# A helical minibinder against a Rhodobacterales gene transfer agent protein

An exposed β-sheet that mixes nonpolar and charged side chains asks a binder to cover greasy surface without stripping water from charges it cannot pair. The target, a gene transfer agent protein from Rhodobacterales, posed this problem at a site where leucine, methionine and valine side chains lay between arginines.

Target sequence: MQKEFRALLKGSAAVSALASAIDWGLLPQSVALPAIALELIDNADGLTMQGPDGLWRGRVQVDCYAGTYGGAVALSEAVIDLLSGYRSGNWRLIMLVAQRSNTETRASDQPYRISVDFMTNWRKTNG

Starting binder, 64 residues: SELLKEMKKEMPEYYAESYDMMIDAIRQDMRADPGMSKKEVQRKRRFFERKYIKVFLKAKKAAQ

This is the structural model for those sequences.
């Protein structure tokens, strides 16, 4: 699921035109902005859980970093346009469920960040 | 609300999956913030409904 989620973002022309990097975990401090960091959000049932119907259920936090607030907004909008309501192939559904900003809490030497969370239903297949 | 009824009728599997995602997301948020008020829970439900409506309209257009 994680590899496939990153591949969706990399495959989007709109997202790829804006983001210089899309990676799981912490981004290097030297990364060129705008950039995307991905994180699986832990829940009471673990990071990702396969149900009896063969679906992997997860929640992914997508952090959209930029040097300006408007840049972070533009990147987050491209991500939302791609992912919210997405249904194709192994992806049964992806939905935007949360959005937040670091604008009020950022230090002056930190980039702007808009974080968007997606709930995911991913079906693992051998075909 | 009228668009949500239409979504349930025309795309019942999509409605059911998105509703389950909404419930799971709220449940997770309540675990992370046990002091969350009923008012804040309703704000999250309205946020999800607005996003569902956008997604429903997108999916309906793609089906044409």
């Amino acid at each position: 699921m994680q590899k496939e989620f990153r591949a969706l973002l990399k495959g989007s022309a709109a997202v790829s035109a804006l983001a210089s990097a899309i990676d799981w975990g912490l981004l290097p401090q030297s990364v060129a902005l705008p950039a995307i960091a991905l994180e699986l959000i832990d829940n009471a049932d673990g990071l990702t859980m396969q149900g009896p119907d063969g679906l992997w259920r997860g929640r992914v936090q997508v952090d959209c970093y930029a040097g300006t607030y408007g840049g972070a907004v533009a990147l987050s909008e491209a991500v939302i346009d791609l992912l919210s309501g997405y249904r194709s192939g192994n992806w049964r559904l992806i939905m935007l469920v949360a959005q937040r900003s670091n604008t009020e809490t950022r230090a002056s030497d930190q980039p702007y960040r808009i974080s968007v969370d997606f709930m995911t239903n991913w079906r693992k297949t051998n075909g | 609300s009228e668009l949500l009824k239409e979504m349930k009728k025309e795309m019942p599997e999509y409605y059911a999956e998105s509703y389950d995602m909404m419930i799971d997301a709220i449940r997770q948020d309540m675990r992370a913030d046990p002091g969350m008020s009923k008012k804040e829970v309703q704000r999250k439900r309205r946020f999800f409904e607005r996003k569902y409506i956008k997604v429903f309209l997108k999916a309906k257009k793609a089906a044409q």

The binder met the site with its second and third helices, which lay across target Leu93, Met95, Leu96, Val97 and Met119, with target Arg59, Arg87 and Arg92 nearby. Each step applied one or two swaps to the parent sequence, meaning the best design up to that point. All structures and binding effects described here were computed, and only experiments could confirm them.

## Charged positions on the two helices

In step 1, predicted binding after E17R/A25K was far weaker. Binder Glu17 had formed salt bridges with target Arg87 and Arg92, while binder Ala25 had rested against target Val97 and Met119. The variant could not be placed reliably. Charge repulsion at position 17 and a lysine on nonpolar surface at position 25 were both plausible causes, but their effects could not be separated.

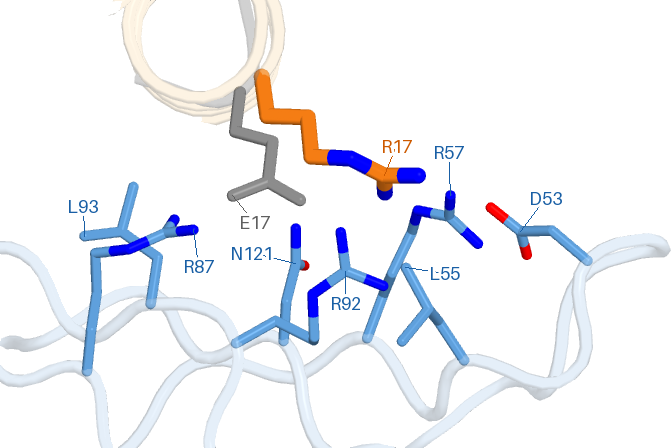
E17R is overlaid on the parent's pose near target Arg87, Arg92 and Leu93, with the old side chain gray, the new one orange and target residues blue. Only one of the repeated predictions is pictured each time, with dashes for its possible hydrogen bonds; the description keeps to bonds found in a majority of the models.

By the model's reckoning, the K44M variant of step 2 was a weaker binder than the parent sequence. Lys44, on the binder's third helix, had made no lasting contact with the target, and the variant's pose was uncertain, so the contacts did not explain the loss.

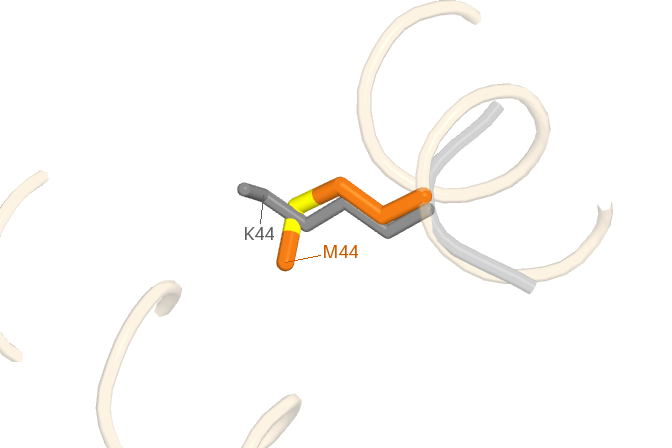
K44M is shown with no target residue close enough to draw.

Carrying D29Q in step 3, the binder was impaired in predicted binding. Asp29, on its second helix, had formed a salt bridge with target Arg59. Glutamine can form hydrogen bonds but has no charge, so loss of that pairing was a likely cause, although no dependable structure was obtained.

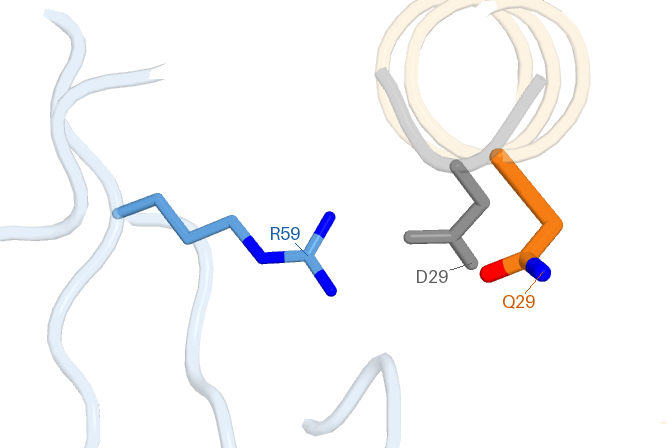
D29Q is shown beside target Arg59.

## The third helix and nearby positions

Once F48I was in the sequence, in step 4, computed affinity was much higher, and the swap was carried forward. Binder Phe48 had touched target Val97, whereas isoleucine reached both Val97 and Met95. The branched aliphatic side chain may have fitted this nonpolar strand better than a flat ring. The gain came even though binder Tyr14, Val55 and Lys58 lost their respective contacts with target Arg87, Met95 and Asp81.

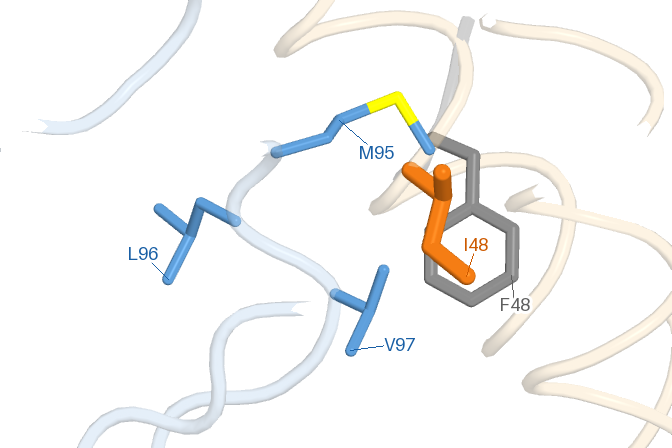
F48I is shown with target Met95, Leu96 and Val97.

Modelled binding after V55I, in step 5, was weaker. Both side chains lay against target loop residues Ser84 and Gly85, so the added carbon found no new partner. Binder Asp24 gained a salt bridge to target Arg57, but binder Gln28 and Phe47 parted from target Met119 and Gln99, respectively. The larger residue may have nudged the helices out of place.

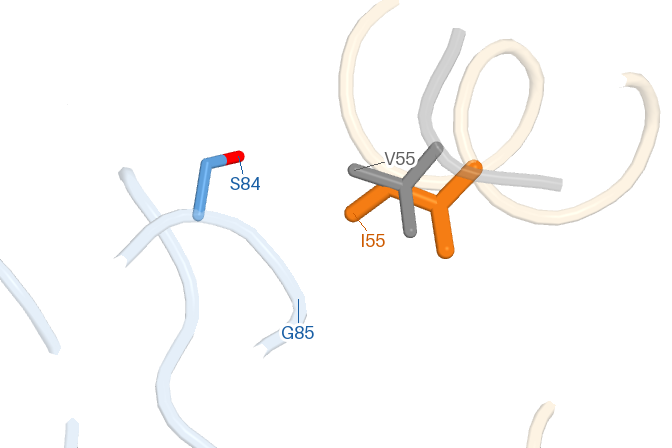
V55I is shown against target Ser84 and Gly85.

The model rated the M30S/K44Q variant of step 6 a far weaker binder than the parent sequence. Neither Met30, on the binder's second helix, nor its Lys44 had engaged the target consistently, and the variant had no well-defined pose. An effect on the binder's own fold was conceivable, but the contacts offered no explanation.

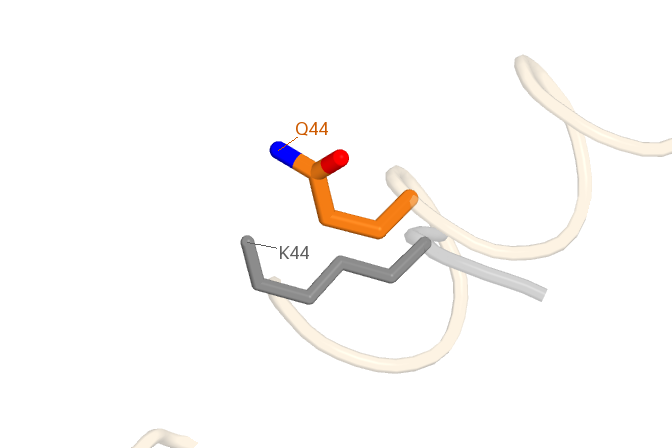
K44Q is overlaid on the parent's pose, with no target residue near enough to draw.

## The second helix beside target Arg59

With A25L in step 7, the binder was severely impaired in predicted binding. Its Ala25 had sat against target Val97 and Met119, with a backbone hydrogen bond to target Arg59. Leucine's nonpolar character should have suited that surface, so its branched shape may have been the obstacle, though no reliable pose was available to check this.

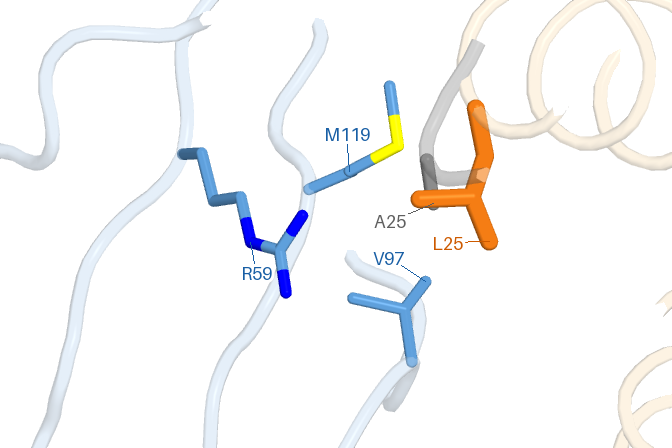
A25L is shown among target Arg59, Val97 and Met119.

Once D29W was introduced in step 8, expected affinity was much lower. The swap removed the binder carboxylate that had paired with target Arg59, and the complex could not be modelled with confidence. The penalty exceeded that of glutamine in step 3, perhaps because a bulky ring compounded the loss of charge.

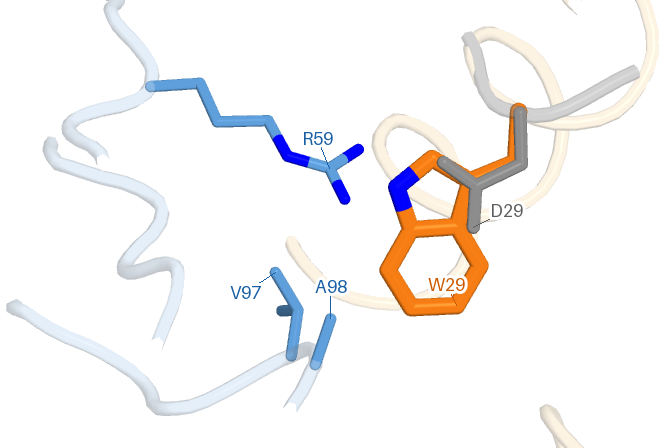
D29W is overlaid on the parent's pose near target Arg59, Val97 and Ala98.

## The target strand from Met95 to Gln99

In step 9, predicted binding after Y52M was stronger, and the swap joined F48I in the parent sequence. Tyr52, on the binder's third helix, had leaned on target Met95. Methionine only grazed that residue, but binder Ser18 now reached it from the second helix. A slimmer, more flexible side chain may have let the helices settle more closely around target Met95.

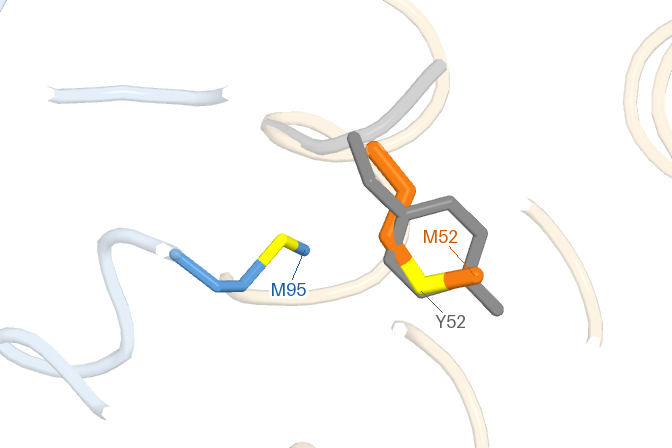
Y52M is shown beside target Met95.

By the model's estimate, the F47L variant of step 10 was a weaker binder than the parent sequence. Binder Phe47 had stretched along target Leu96, Val97, Ala98 and Gln99, whereas leucine kept no stable contact. The ring's breadth and reach appeared to matter here, in contrast to neighbouring position 48.

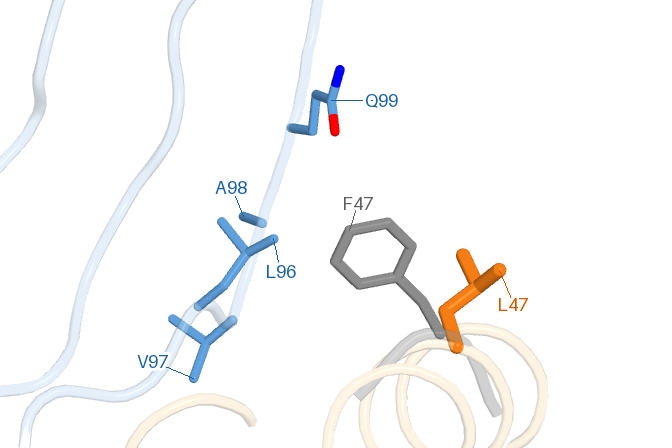
F47L is shown along target Leu96, Val97, Ala98 and Gln99.

## Around the nonpolar patch

Carrying E17K/Q28M in step 11, the binder was greatly impaired in computed binding. Its Glu17 had paired with target Arg87, touched Leu93 and hydrogen-bonded to Asn121. Its Gln28 had lain against target Asn43 and Met119 and hydrogen-bonded to Arg59. No trustworthy pose emerged. As in step 1, a positive charge facing arginine was suspect, but losing the glutamine amide could also have contributed.

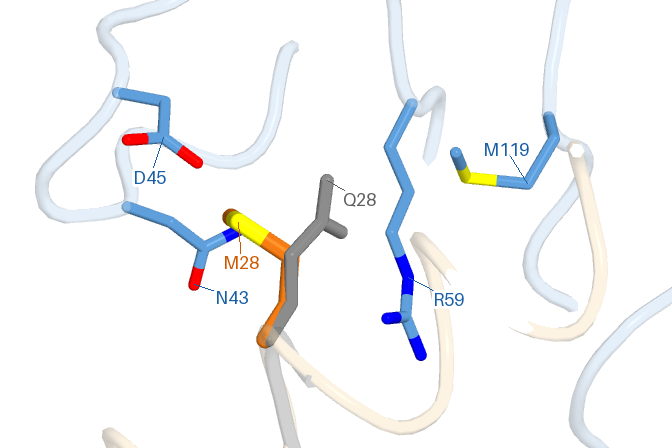
Q28M is overlaid on the parent's pose near target Asn43, Asp45, Arg59 and Met119.

With D29Q/K51Q in the sequence at step 12, predicted affinity was essentially unchanged, and the pair was not kept. Binder position 29 lost its salt bridge to target Arg59, while binder Gln51 lay on target Leu96 as lysine had. Binder Tyr14 regained target Arg87, and binder Lys58 hydrogen-bonded to the target backbone at Asp81 and Ser84, although binder Phe47 and Val55 lost target Gln99 and Ser84, respectively. Because D29Q alone had been unfavorable, either K51Q or the swaps adopted since then may have offset its cost.

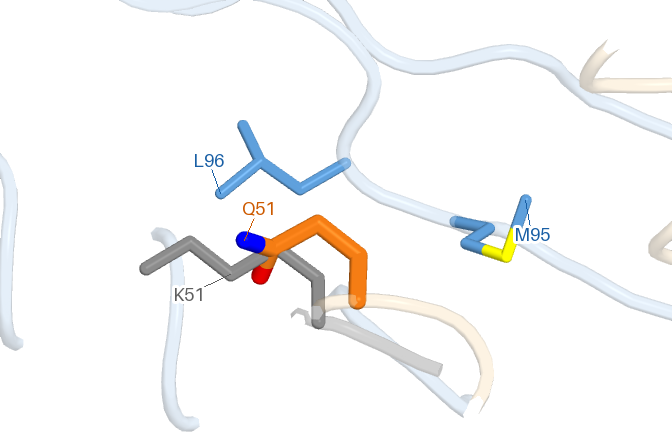
K51Q is shown with target Met95 and Leu96.

Computed binding after K51R, in step 13, was about the same, and the parent sequence stood. Arginine rested on target Leu96 just as binder Lys51 had, suggesting that this contact used the aliphatic stem common to both.

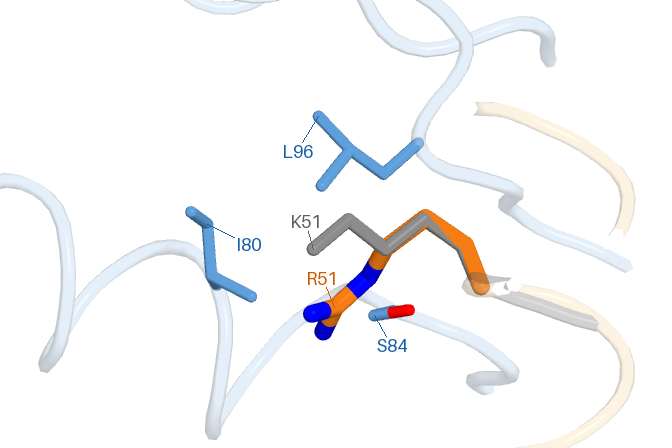
K51R is shown near target Ile80, Ser84 and Leu96.

The model judged the Y14L/K51Q variant of step 14 a stronger binder than the parent sequence, and both swaps were carried forward. Leu14, on the binder's second helix, kept tyrosine's contact with target Leu93 and added Arg87, while binder Gln51 touched target Met95 as well as Leu96. Binder Val55 also reached target Met95, and binder Lys58 hydrogen-bonded to the backbone of target Asp81. Binder Glu17 gained packing against target Asn121 but lost its bridge to Arg87, and binder Phe47 and Val55 again left target Gln99 and Ser84. Fuller coverage of target Met95 may have outweighed these losses, but neither swap was tested alone.

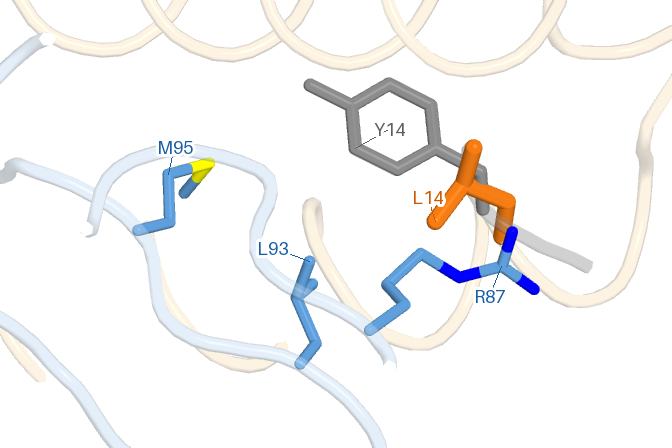
Y14L is shown with target Arg87, Leu93 and Met95.

Bearing S18T in step 15, the binder was roughly unchanged in predicted binding, and serine was retained. Either side chain touched target Met95, while binder Glu17 no longer packed against target Asn121. Threonine's extra methyl group seemed to be accommodated without net benefit.

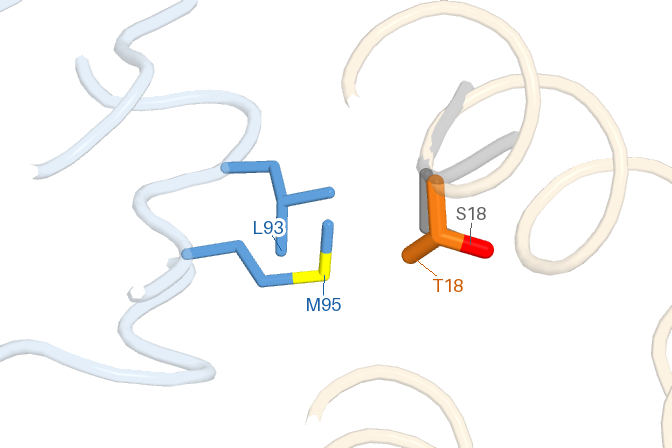
S18T is shown beside target Leu93 and Met95.

Once K58A was in place, in step 16, modelled affinity was about the same, and the swap was not adopted. Lys58, on the binder's third helix, had hydrogen-bonded to the target backbone at Asp81 and Ser84 and touched Gly85. Alanine preserved none of this. Such bonds probably added little because water can satisfy the same groups.

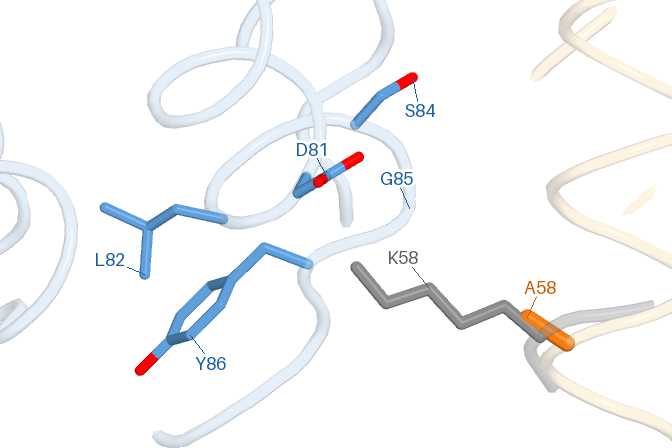
K58A is shown near target Asp81, Ser84 and Gly85.

In step 17, predicted binding after A25Y was also about the same, and alanine stayed. Tyrosine kept the contacts with target Val97 and Met119 and spread onto Arg59 and Ala98. However, target Arg59 lost its hydrogen bonds to the binder's backbone and Gln28, along with its salt bridge to binder Asp29. New packing apparently balanced the lost polar contacts. Size alone therefore could not explain the result with leucine, and a flat ring may have found room that a branched chain could not.

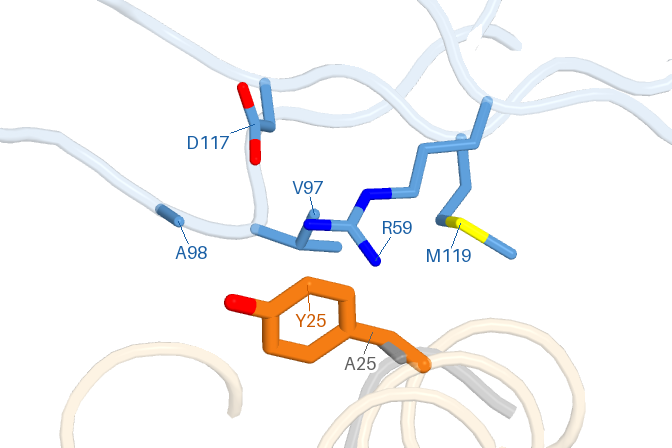
A25Y is shown among target Arg59, Val97, Ala98 and Met119.

## The interface as a whole

The best design was the step 14 variant, which carried Y14L/F48I/K51Q/Y52M and was predicted to bind far better than the starting binder.

Final sequence: SELLKEMKKEMPELYAESYDMMIDAIRQDMRADPGMSKKEVQRKRRFIERQMIKVFLKAKKAAQ

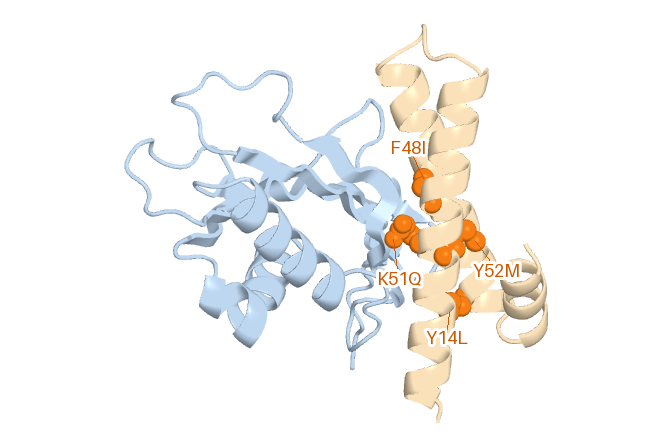
The final complex is shown with the target pale blue, the binder pale orange and the side chains changed by Y14L/F48I/K51Q/Y52M as orange spheres.

The predictions favored close nonpolar coverage of target Leu93 through Ala98, with side-chain shape suited to each position. On the binder's third helix, this meant an aromatic ring at 47, isoleucine at 48, methionine over tyrosine at 52 and valine over isoleucine at 55. Binder Leu14 and Gln51 were favored as a pair. Binder Met21 lay across target Leu93, Met95 and Met119 through Asn121, but was never varied.

Facing the target's arginines, the predictions supported keeping binder Glu17, Gln28 and Asp29, although the first two were changed only in double swaps and loss of Asp29 was tolerated in one background. Alanine or tyrosine served at binder position 25, and S18T, K51R and K58A made little difference.

The predictions disfavored leucine at binder positions 25 and 47, tryptophan at 29 and both combinations that put a positive charge at 17. They also disfavored replacing binder Lys44, alone or together with Met30, so a residue without a steady target contact was not necessarily free to change.